# Editing a nanobody against a hydrogenase maturation protease

The target is a hydrogenase maturation protease from Hymenobacteraceae.

Target sequence: MNGQETKQTLLIGIGNSAREDDGLGWAFVERVEQEAYFNGDCIYKFQLNLEDADLISKYKLVVFVDAHKGELPEGFRWNRCIPAAGAGFSTHQLEPQSVLYLCQQLYNVQPQAFILVIQGYKWALREGLSLKALGHMGSALKGFMTWIDGYRQEIHGLERRKQ

Starting nanobody, numbered sequentially along the chain: QVQLVESGGGLAKPGGSLRLSCVATGTISRILAMGWYRQAPGKDRELVAEIIPVGGINYADSVKGRFTISRDDAKNAVYLQMSDLKSEDTAVYYCNILGFRRRRGELEVLDYWGQGTRVTVSS

In silico complex, binder last:
Amino acid sequence: MNGQETKQTLLIGIGNSAREDDGLGWAFVERVEQEAYFNGDCIYKFQLNLEDADLISKYKLVVFVDAHKGELPEGFRWNRCIPAAGAGFSTHQLEPQSVLYLCQQLYNVQPQAFILVIQGYKWALREGLSLKALGHMGSALKGFMTWIDGYRQEIHGLERRKQ
Amino acid sequence: QVQLVESGGGLAKPGGSLRLSCVATGTISRILAMGWYRQAPGKDRELVAEIIPVGGINYADSVKGRFTISRDDAKNAVYLQMSDLKSEDTAVYYCNILGFRRRRGELEVLDYWGQGTRVTVSS
């Protein structure tokens, strides 16, 4: 650790906003970033790469957010991200589990990490999310803000008591 | 201060059933994930089943359809119902609860593990 004060949570939105619902990861993270009470860093990526292992090594909690082409019962799914040696032969496009694995191998730390995928429906070269995907993203966002709400509540409580 | 206490392990025959229980002995403010892991002799610890409060339930492929994870918030407990047990299910099973709290502006990630409960499946 370099000892500098950094936020302890990182959200990484993955995808391409120029391809309709492939922009779901970015859109989710953008909505979270707009919440005044979120205490974390937000990063937007087209794809993950080797340098992201260094990036995530600086955080205690990391959430990867991406679109999903298949059917999901609730329109989104959360998984704990467990390090896994990647099947990829290239370091230019990596899965979250491979990035976490590299983080452990290269930097000897393992952030706690999660993967959120949101079901998409349309994938043409066009900006804009489908209405159904927007609904799923809204539900996932509401759940996420409740899940992480402890950070927000403690900050507000501390500020009031200091005054 | 928080301890996870597992119980319900033991000896079972193939095709049999066991129910594992995990009870927390304190308050965990915010739960990010809870679940069961297992470690067979000579193998790495592996995820068996998990509950992510915001995202539902996940199972390892090897146990889908045979094991069911559940929780009881009133009892502060996590359960693993194991059915159609196989010799490959022989392992020490560990309860894990991942949570967090903020103290004096600092994030504290709380990764609690139980001591483990042994499950042996043999004829």
């Amino acid at each position: 650790m370099n000892g500098q004060e950094t936020k302890q949570t990182l959200l990484i939105g993955i995808g391409n906003s120029a391809r309709e619902d492939d922009g779901l990861g970015w859109a989710f993270v953008e909505r979270v970033e707009q919440e005044a009470y979120f205490n974390g860093d937000c990063i937007y990526k087209f794809q993950l790469n080797l340098e992201d292992a260094d990036l995530i090594s600086k955080y205690k909690l990391v959430v990867f957010v991406d679109a999903h082409k298949g059917e999901l019962p609730e329109g989104f799914r959360w998984n704990r991200c467990i390090p896994a040696a990647g099947a990829g032969f290239s370091t230019h496009q990596l899965e979250p589990q491979s990035v976490l694995y590299l983080c452990q191998q290269l930097y000897n730390v393992q952030p706690q990490a999660f993967i959120l995928v949101i079901q998409g429906y349309k994938w043409a070269l066009r900006e804009g999310l489908s209405l159904k995907a927007l609904g799923h993203m809204g539900s996932a966002l509401k759940g996420f803000m409740t899940w992480i709400d402890g950070y927000r509540q403690e900050i507000h409580g501390l500020e009031r008591r200091k005054q | 201060q928080v301890q996870l206490v597992e119980s319900g392990g033991g000896l079972a025959k193939p095709g049999g059933s066991l129910r594992l229980s995990c009870v927390a002995t304190g308050t965990i403010s915010r739960i990010l994930a809870m679940g069961w892991y297992r470690q067979a002799p000579g193998k790495d610890r592996e995820l068996v089943a998990e509950i992510i409060p915001v995202g539902g339930i996940n199972y390892a492929d090897s146990v889908k359809g045979r094991f069911t994870i559940s929780r009881d918030d009133a009892k502060n407990a996590v359960y693993l119902q194991m059915s159609d047990l196989k010799s490959e299910d022989t392992a020490v099973y560990y309860c894990n609860i991942l949570g967090f709290r903020r103290r004096r502006g600092e994030l504290e990630v709380l990764d609690y593990w139980g001591q483990g409960t042994r499950v042996t499946v043999s004829s």

Every structure and outcome here is a computed prediction, and no binding has been measured.

## R102E

Binder R102, in CDR3, lies against target helix residues Y151 and E154. I'd call R102E a predicted loser for binding, so the starting design remains the baseline.

The glutamate forms a salt bridge with target R161 but gives up both old contacts, and binder F100 and E106 also lose theirs. A negative charge may sit poorly beside target E154.

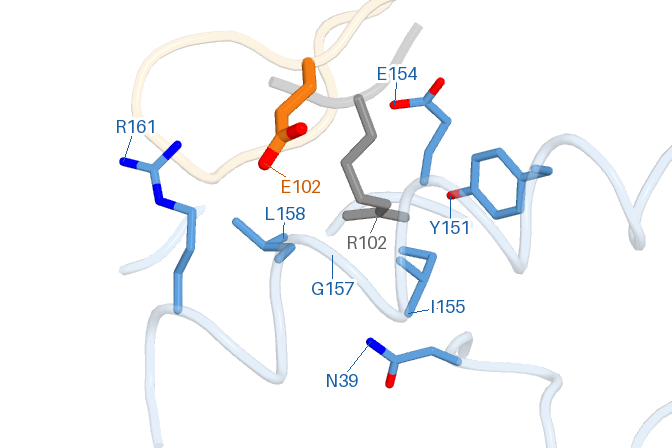
R102E, with the old side chain gray, the new one orange, and target residues including Y151, E154 and R161 blue. The close-ups each come from a single predicted structure, whose polar contacts are dashed; the discussion ignores those that don't recur across predictions.

## L107W

Binder L107, in CDR3, touches target Q8 and Y151 while its backbone hydrogen-bonds to Q8 and K60. In the L107W variant, predicted recognition is far poorer than in the baseline, and the edit is dropped.

The tryptophan trades those interactions for contact with target I148. Its bulk probably displaces the loop.

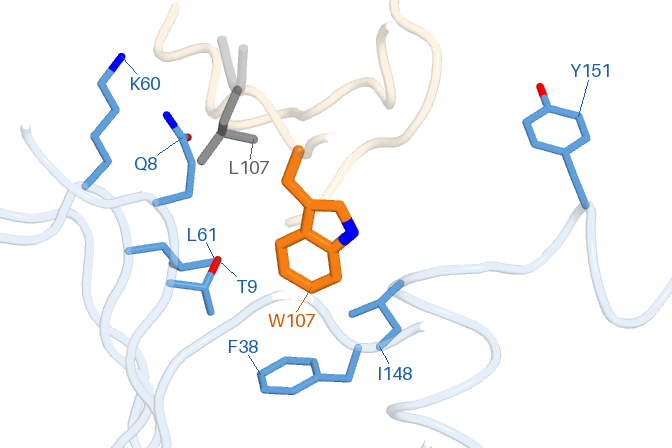
L107W among target Q8, K60, I148 and Y151.

## G55L, N58S, L98Q and R102H

In the binder's CDR2, G55 grazes target W78, and N58 hydrogen-bonds to target W78 and N79. In CDR3, L98 contacts target R80, Q112 and F114, and R102 meets target Y151 and E154. Together, G55L, N58S, L98Q and R102H are expected to leave affinity about intact, and the baseline stands.

The pose shifts. Binder L55 reaches target W78 and W147 and binder Q98 hydrogen-bonds to target Q112, but several contacts with target F114 disappear. Gains and losses may cancel.

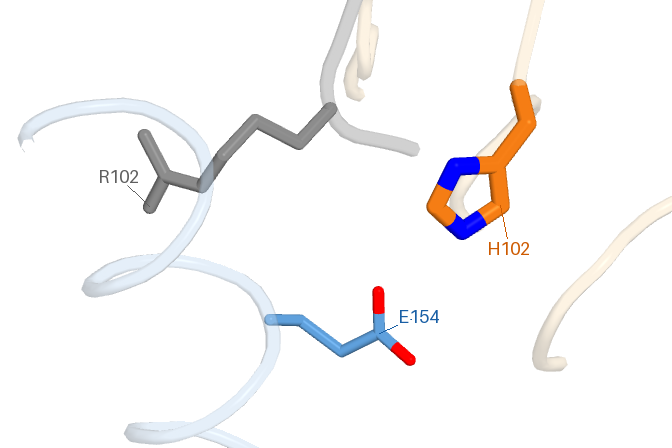
R102H near target E154, with the old binder superimposed on the new pose.

## V54Y

Binder V54, in CDR2, sits between target strand residue W78 and helix residues G143 and W147. Once V54Y is introduced, the modelled interaction strengthens, and this variant becomes the baseline.

The tyrosine keeps those neighbours and adds target T146, while binder G55 gains a backbone hydrogen bond with target W78. The ring likely fills room left by the helix glycine, covering surface that valine cannot reach.

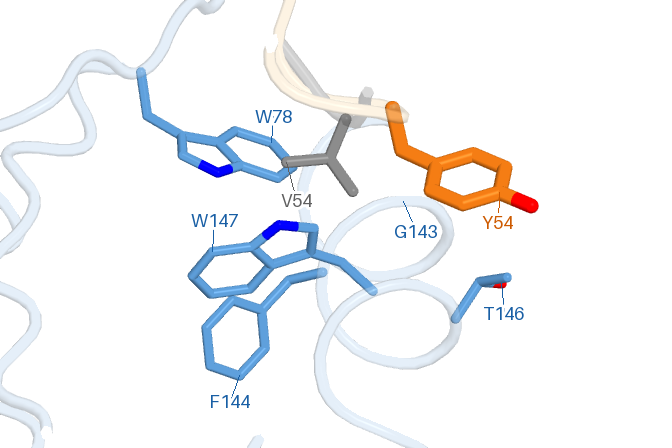
V54Y beside target W78, G143, T146 and W147.

## L98E

Binder L98 rests against target strand residues R80, Q112 and F114. Following L98E, the nanobody is predicted to bind much more weakly, so leucine stays.

The variant cannot be placed reliably on the target. Although target R80 offers an opposite charge, burying a carboxylate beside target F114 probably costs more than pairing would repay.

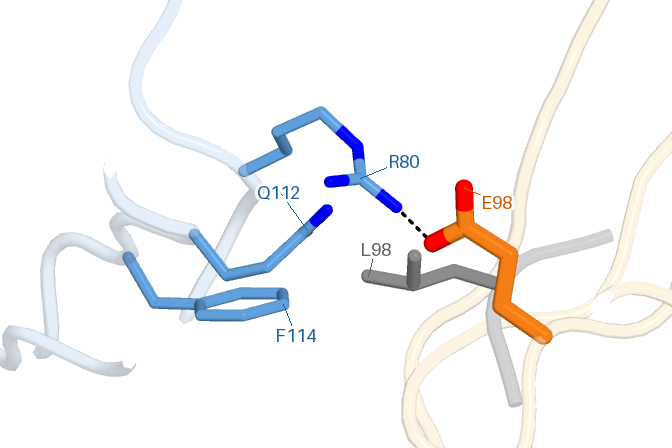
L98E with target R80, Q112 and F114.

## F100P

Binder F100, in CDR3, leans on target helix residue G150. Given F100P, predicted binding rises, and the edit joins the baseline.

The proline contacts target Y151. Further along, binder L107 reaches target I155, and the backbone of binder V109 hydrogen-bonds to target Q112, though some CDR2 contacts lapse. Proline may hold CDR3 in a shape that suits this surface.

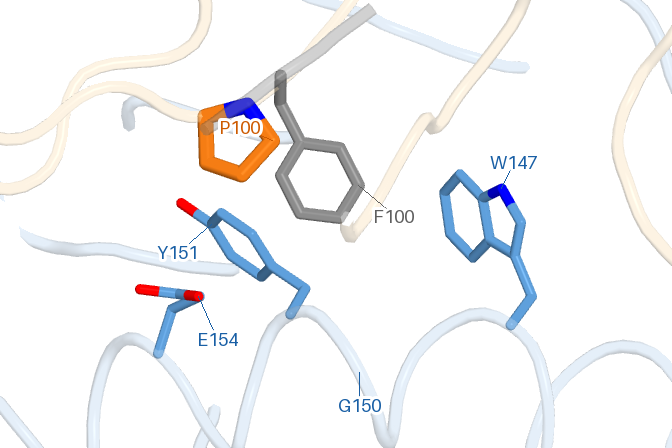
F100P alongside target W147, G150, Y151 and E154.

## I31L, L32M, N96F and R102S

In the binder's CDR1, I31 brushes target W147, and L32 contacts target W147 and Y151. In CDR3, N96 hydrogen-bonds to target R80, and R102 now forms a salt bridge with target E154. I'd call I31L, L32M, N96F and R102S together a heavy loser for predicted binding, and none is kept.

No dependable bound arrangement emerges. Phenylalanine cannot supply the asparagine's hydrogen bond, but this variant cannot single out a cause.

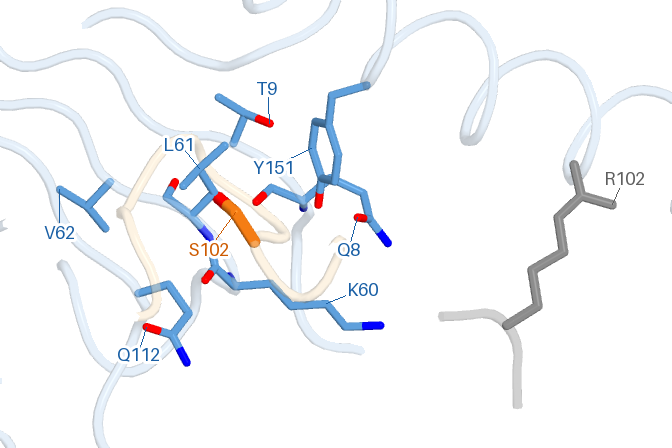
R102S with the variant overlaid on the earlier pose, showing target Q8, K60, L61, Q112 and Y151.

## D111E

Binder D111, in CDR3, makes a salt bridge with target R80 and a hydrogen bond to target Q112. In the D111E variant, computed recognition falls far below the baseline, so aspartate stays.

The salt bridge survives, but target Q112 loses its hydrogen bonds to both this side chain and the backbone of binder V109. With charge unchanged, the extra methylene probably spoils a precise geometry.

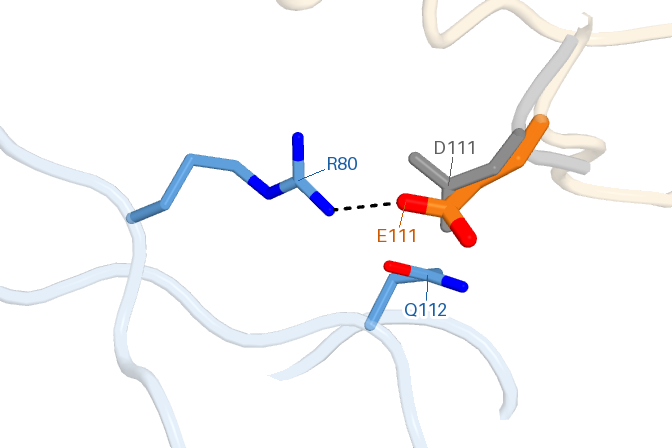
D111E next to target R80 and Q112.

## I52G

Binder I52, in CDR2, nestles against target W78 and F114. I52G is expected to lower affinity sharply and is discarded.

The binder's position becomes uncertain. Removing the side chain likely leaves a hydrophobic gap, and glycine may also loosen the loop.

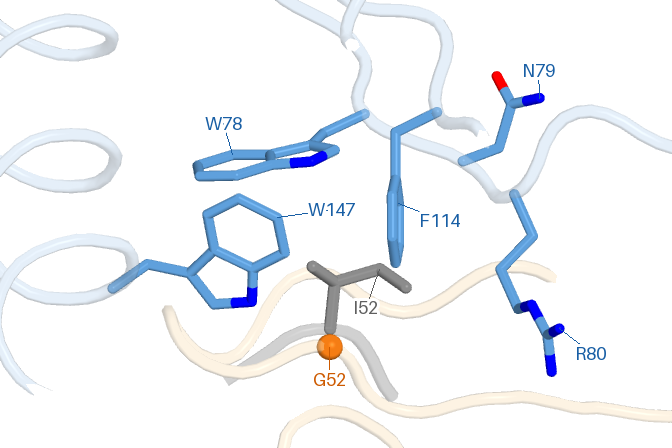
I52G near target W78, N79 and F114, with the variant overlaid on the earlier pose.

## N96Q, R102K, E106R and L110I

In CDR3, binder N96 hydrogen-bonds to target R80, binder R102 and E106 pair with target E154 and K60 respectively, and binder L110 skims target Q112. Once N96Q, R102K, E106R and L110I are introduced, the predicted interaction weakens greatly, and the baseline holds.

The complex is too uncertain to assign contacts. A positive charge facing target K60 and a longer amide at binder position 96 are plausible causes, though neither is isolated.

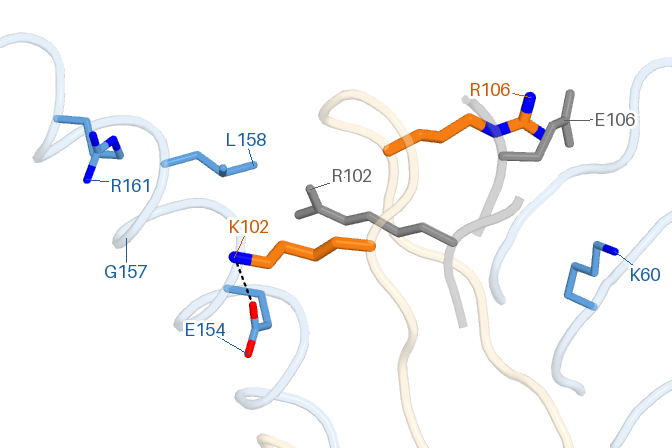
R102K and E106R with target K60, E154 and R161.

## I52F, L98V, R102S and L107I

Binder I52 and L98 both touch target F114, binder R102 pairs with target E154, and binder L107 lies along target Y151, E154 and I155. Following I52F, L98V, R102S and L107I, modelled binding is much weaker, and the set is rejected.

Binder F52 and I107 keep their contacts and add others. However, binder V98 loses target Q112 and F114, and binder S102 forfeits the salt bridge. Poorer coverage of the target strands may outweigh the additions.

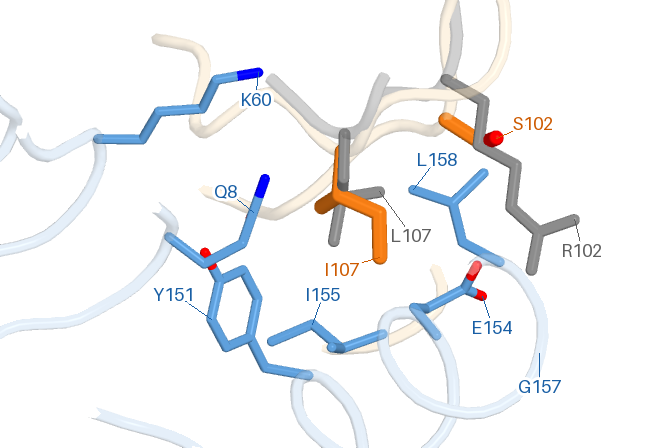
L107I and R102S near target K60, Y151, E154, I155 and L158.

## N96H

Binder N96 offers target R80 a hydrogen bond from a compact, polar residue. Given N96H, predicted binding drops steeply, and the baseline is unchanged.

The histidine only grazes target R80 and Q112, and binder A33 and E50 lose interactions with that same arginine. The ring appears to disturb a cluster of contacts around it.

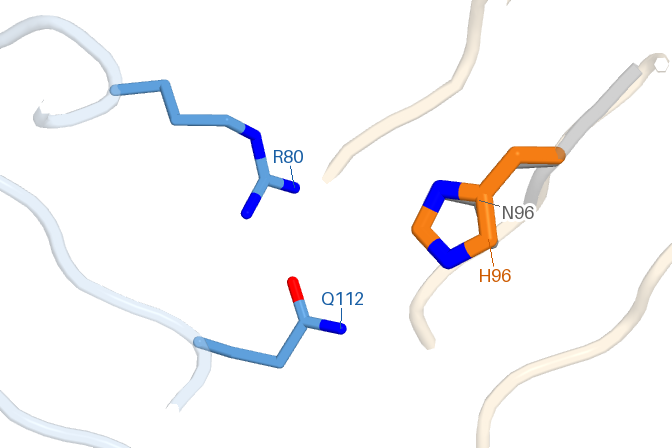
N96H by target R80 and Q112, with the old binder superimposed on the new pose.

## N96W

The same binder asparagine, partner to target R80, now becomes tryptophan. I'd call N96W a predicted loser by a wide margin, so asparagine stays.

The indole lies against target R80 without the hydrogen bond, and binder L32, A33 and E50 lose contacts. Taken with histidine, this suggests a site that needs a small polar side chain.

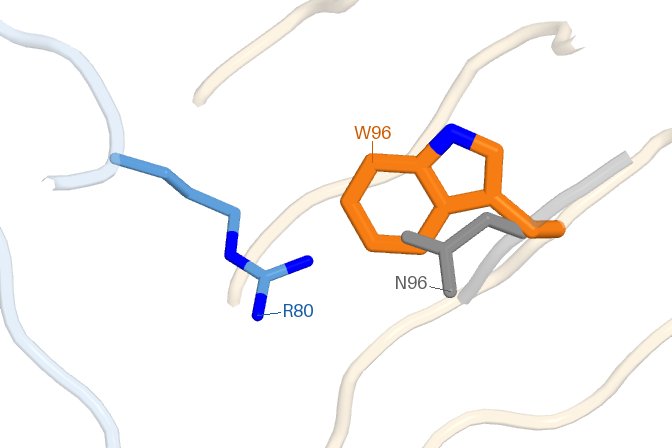
N96W beside target R80.

## I31V, G56S, R101A and R102M

Binder I31 lightly touches target W147, while binder G56 in CDR2 and R101 in CDR3 have no steady partner. Binder R102 pairs with target E154 but also lies near the like charge of target R161. With I31V, G56S, R101A and R102M, predicted recognition improves over the baseline, and all are carried forward.

Binder S56 hydrogen-bonds to the backbone of target W78. Binder A101 and M102 brush target L158, and binder P100 settles against it, although binder L107 loses several contacts. The new bond and relief of charge repulsion may both help, but no edit can be credited alone.

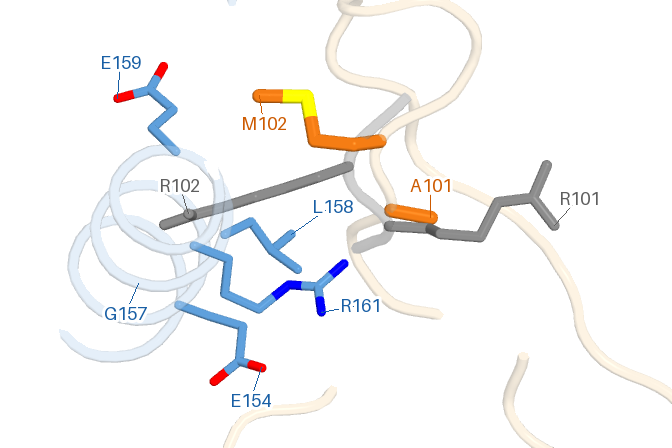
R102M and R101A near target E154, L158 and R161.

## P100V

Binder P100 now contacts target Y151, E154, I155 and L158. P100V is expected to leave affinity roughly intact, and the baseline keeps proline.

Valine retains only target Y151, but binder L107 regains its backbone hydrogen bond to target K60 and its contact with E154. The loop seems to compensate, so proline's rigidity is probably not essential here.

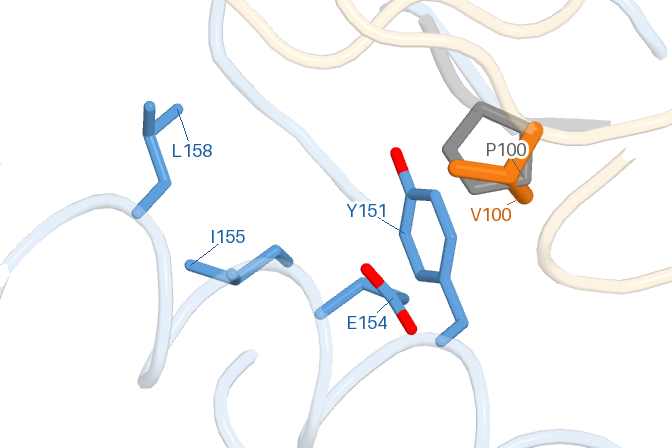
P100V with target Y151, E154, I155 and L158.

## The resulting design

The best design carries I31V, V54Y, G56S, F100P, R101A and R102M, and is predicted to bind far better than the start, with a confidently modelled interface.

Final sequence: QVQLVESGGGLAKPGGSLRLSCVATGTISRVLAMGWYRQAPGKDRELVAEIIPYGSINYADSVKGRFTISRDDAKNAVYLQMSDLKSEDTAVYYCNILGPAMRRGELEVLDYWGQGTRVTVSS

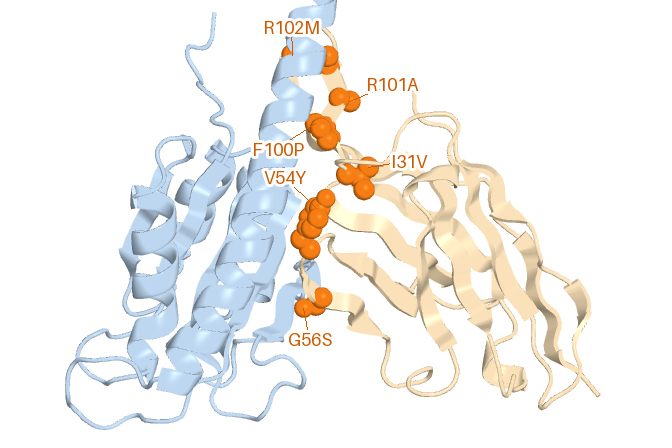
The final complex, with the target pale blue, the binder pale orange and the changed side chains as orange spheres.

## What the predictions favor

Over target W78, F114 and W147, the predictions favor hydrophobic cover from binder L32, I52 and L98, extended by tyrosine at position 54. Small polar binder residues S56 and N58 hydrogen-bond to the backbone of target W78.

Around target R80 and Q112, they favor short polar side chains with exact reach, namely binder N96 and D111. Along the target helix from Y151 to L158, a compact proline or valine suits binder position 100, and arginine at 102 can be given up alongside other edits. Binder L107 and V109 add aliphatic contacts, while acidic E106 and E108 face target K60.

In the binder, the predictions argue against rings at 96, extra length at 111, glycine at 52, tryptophan at 107, and negative charge at 98 or 102.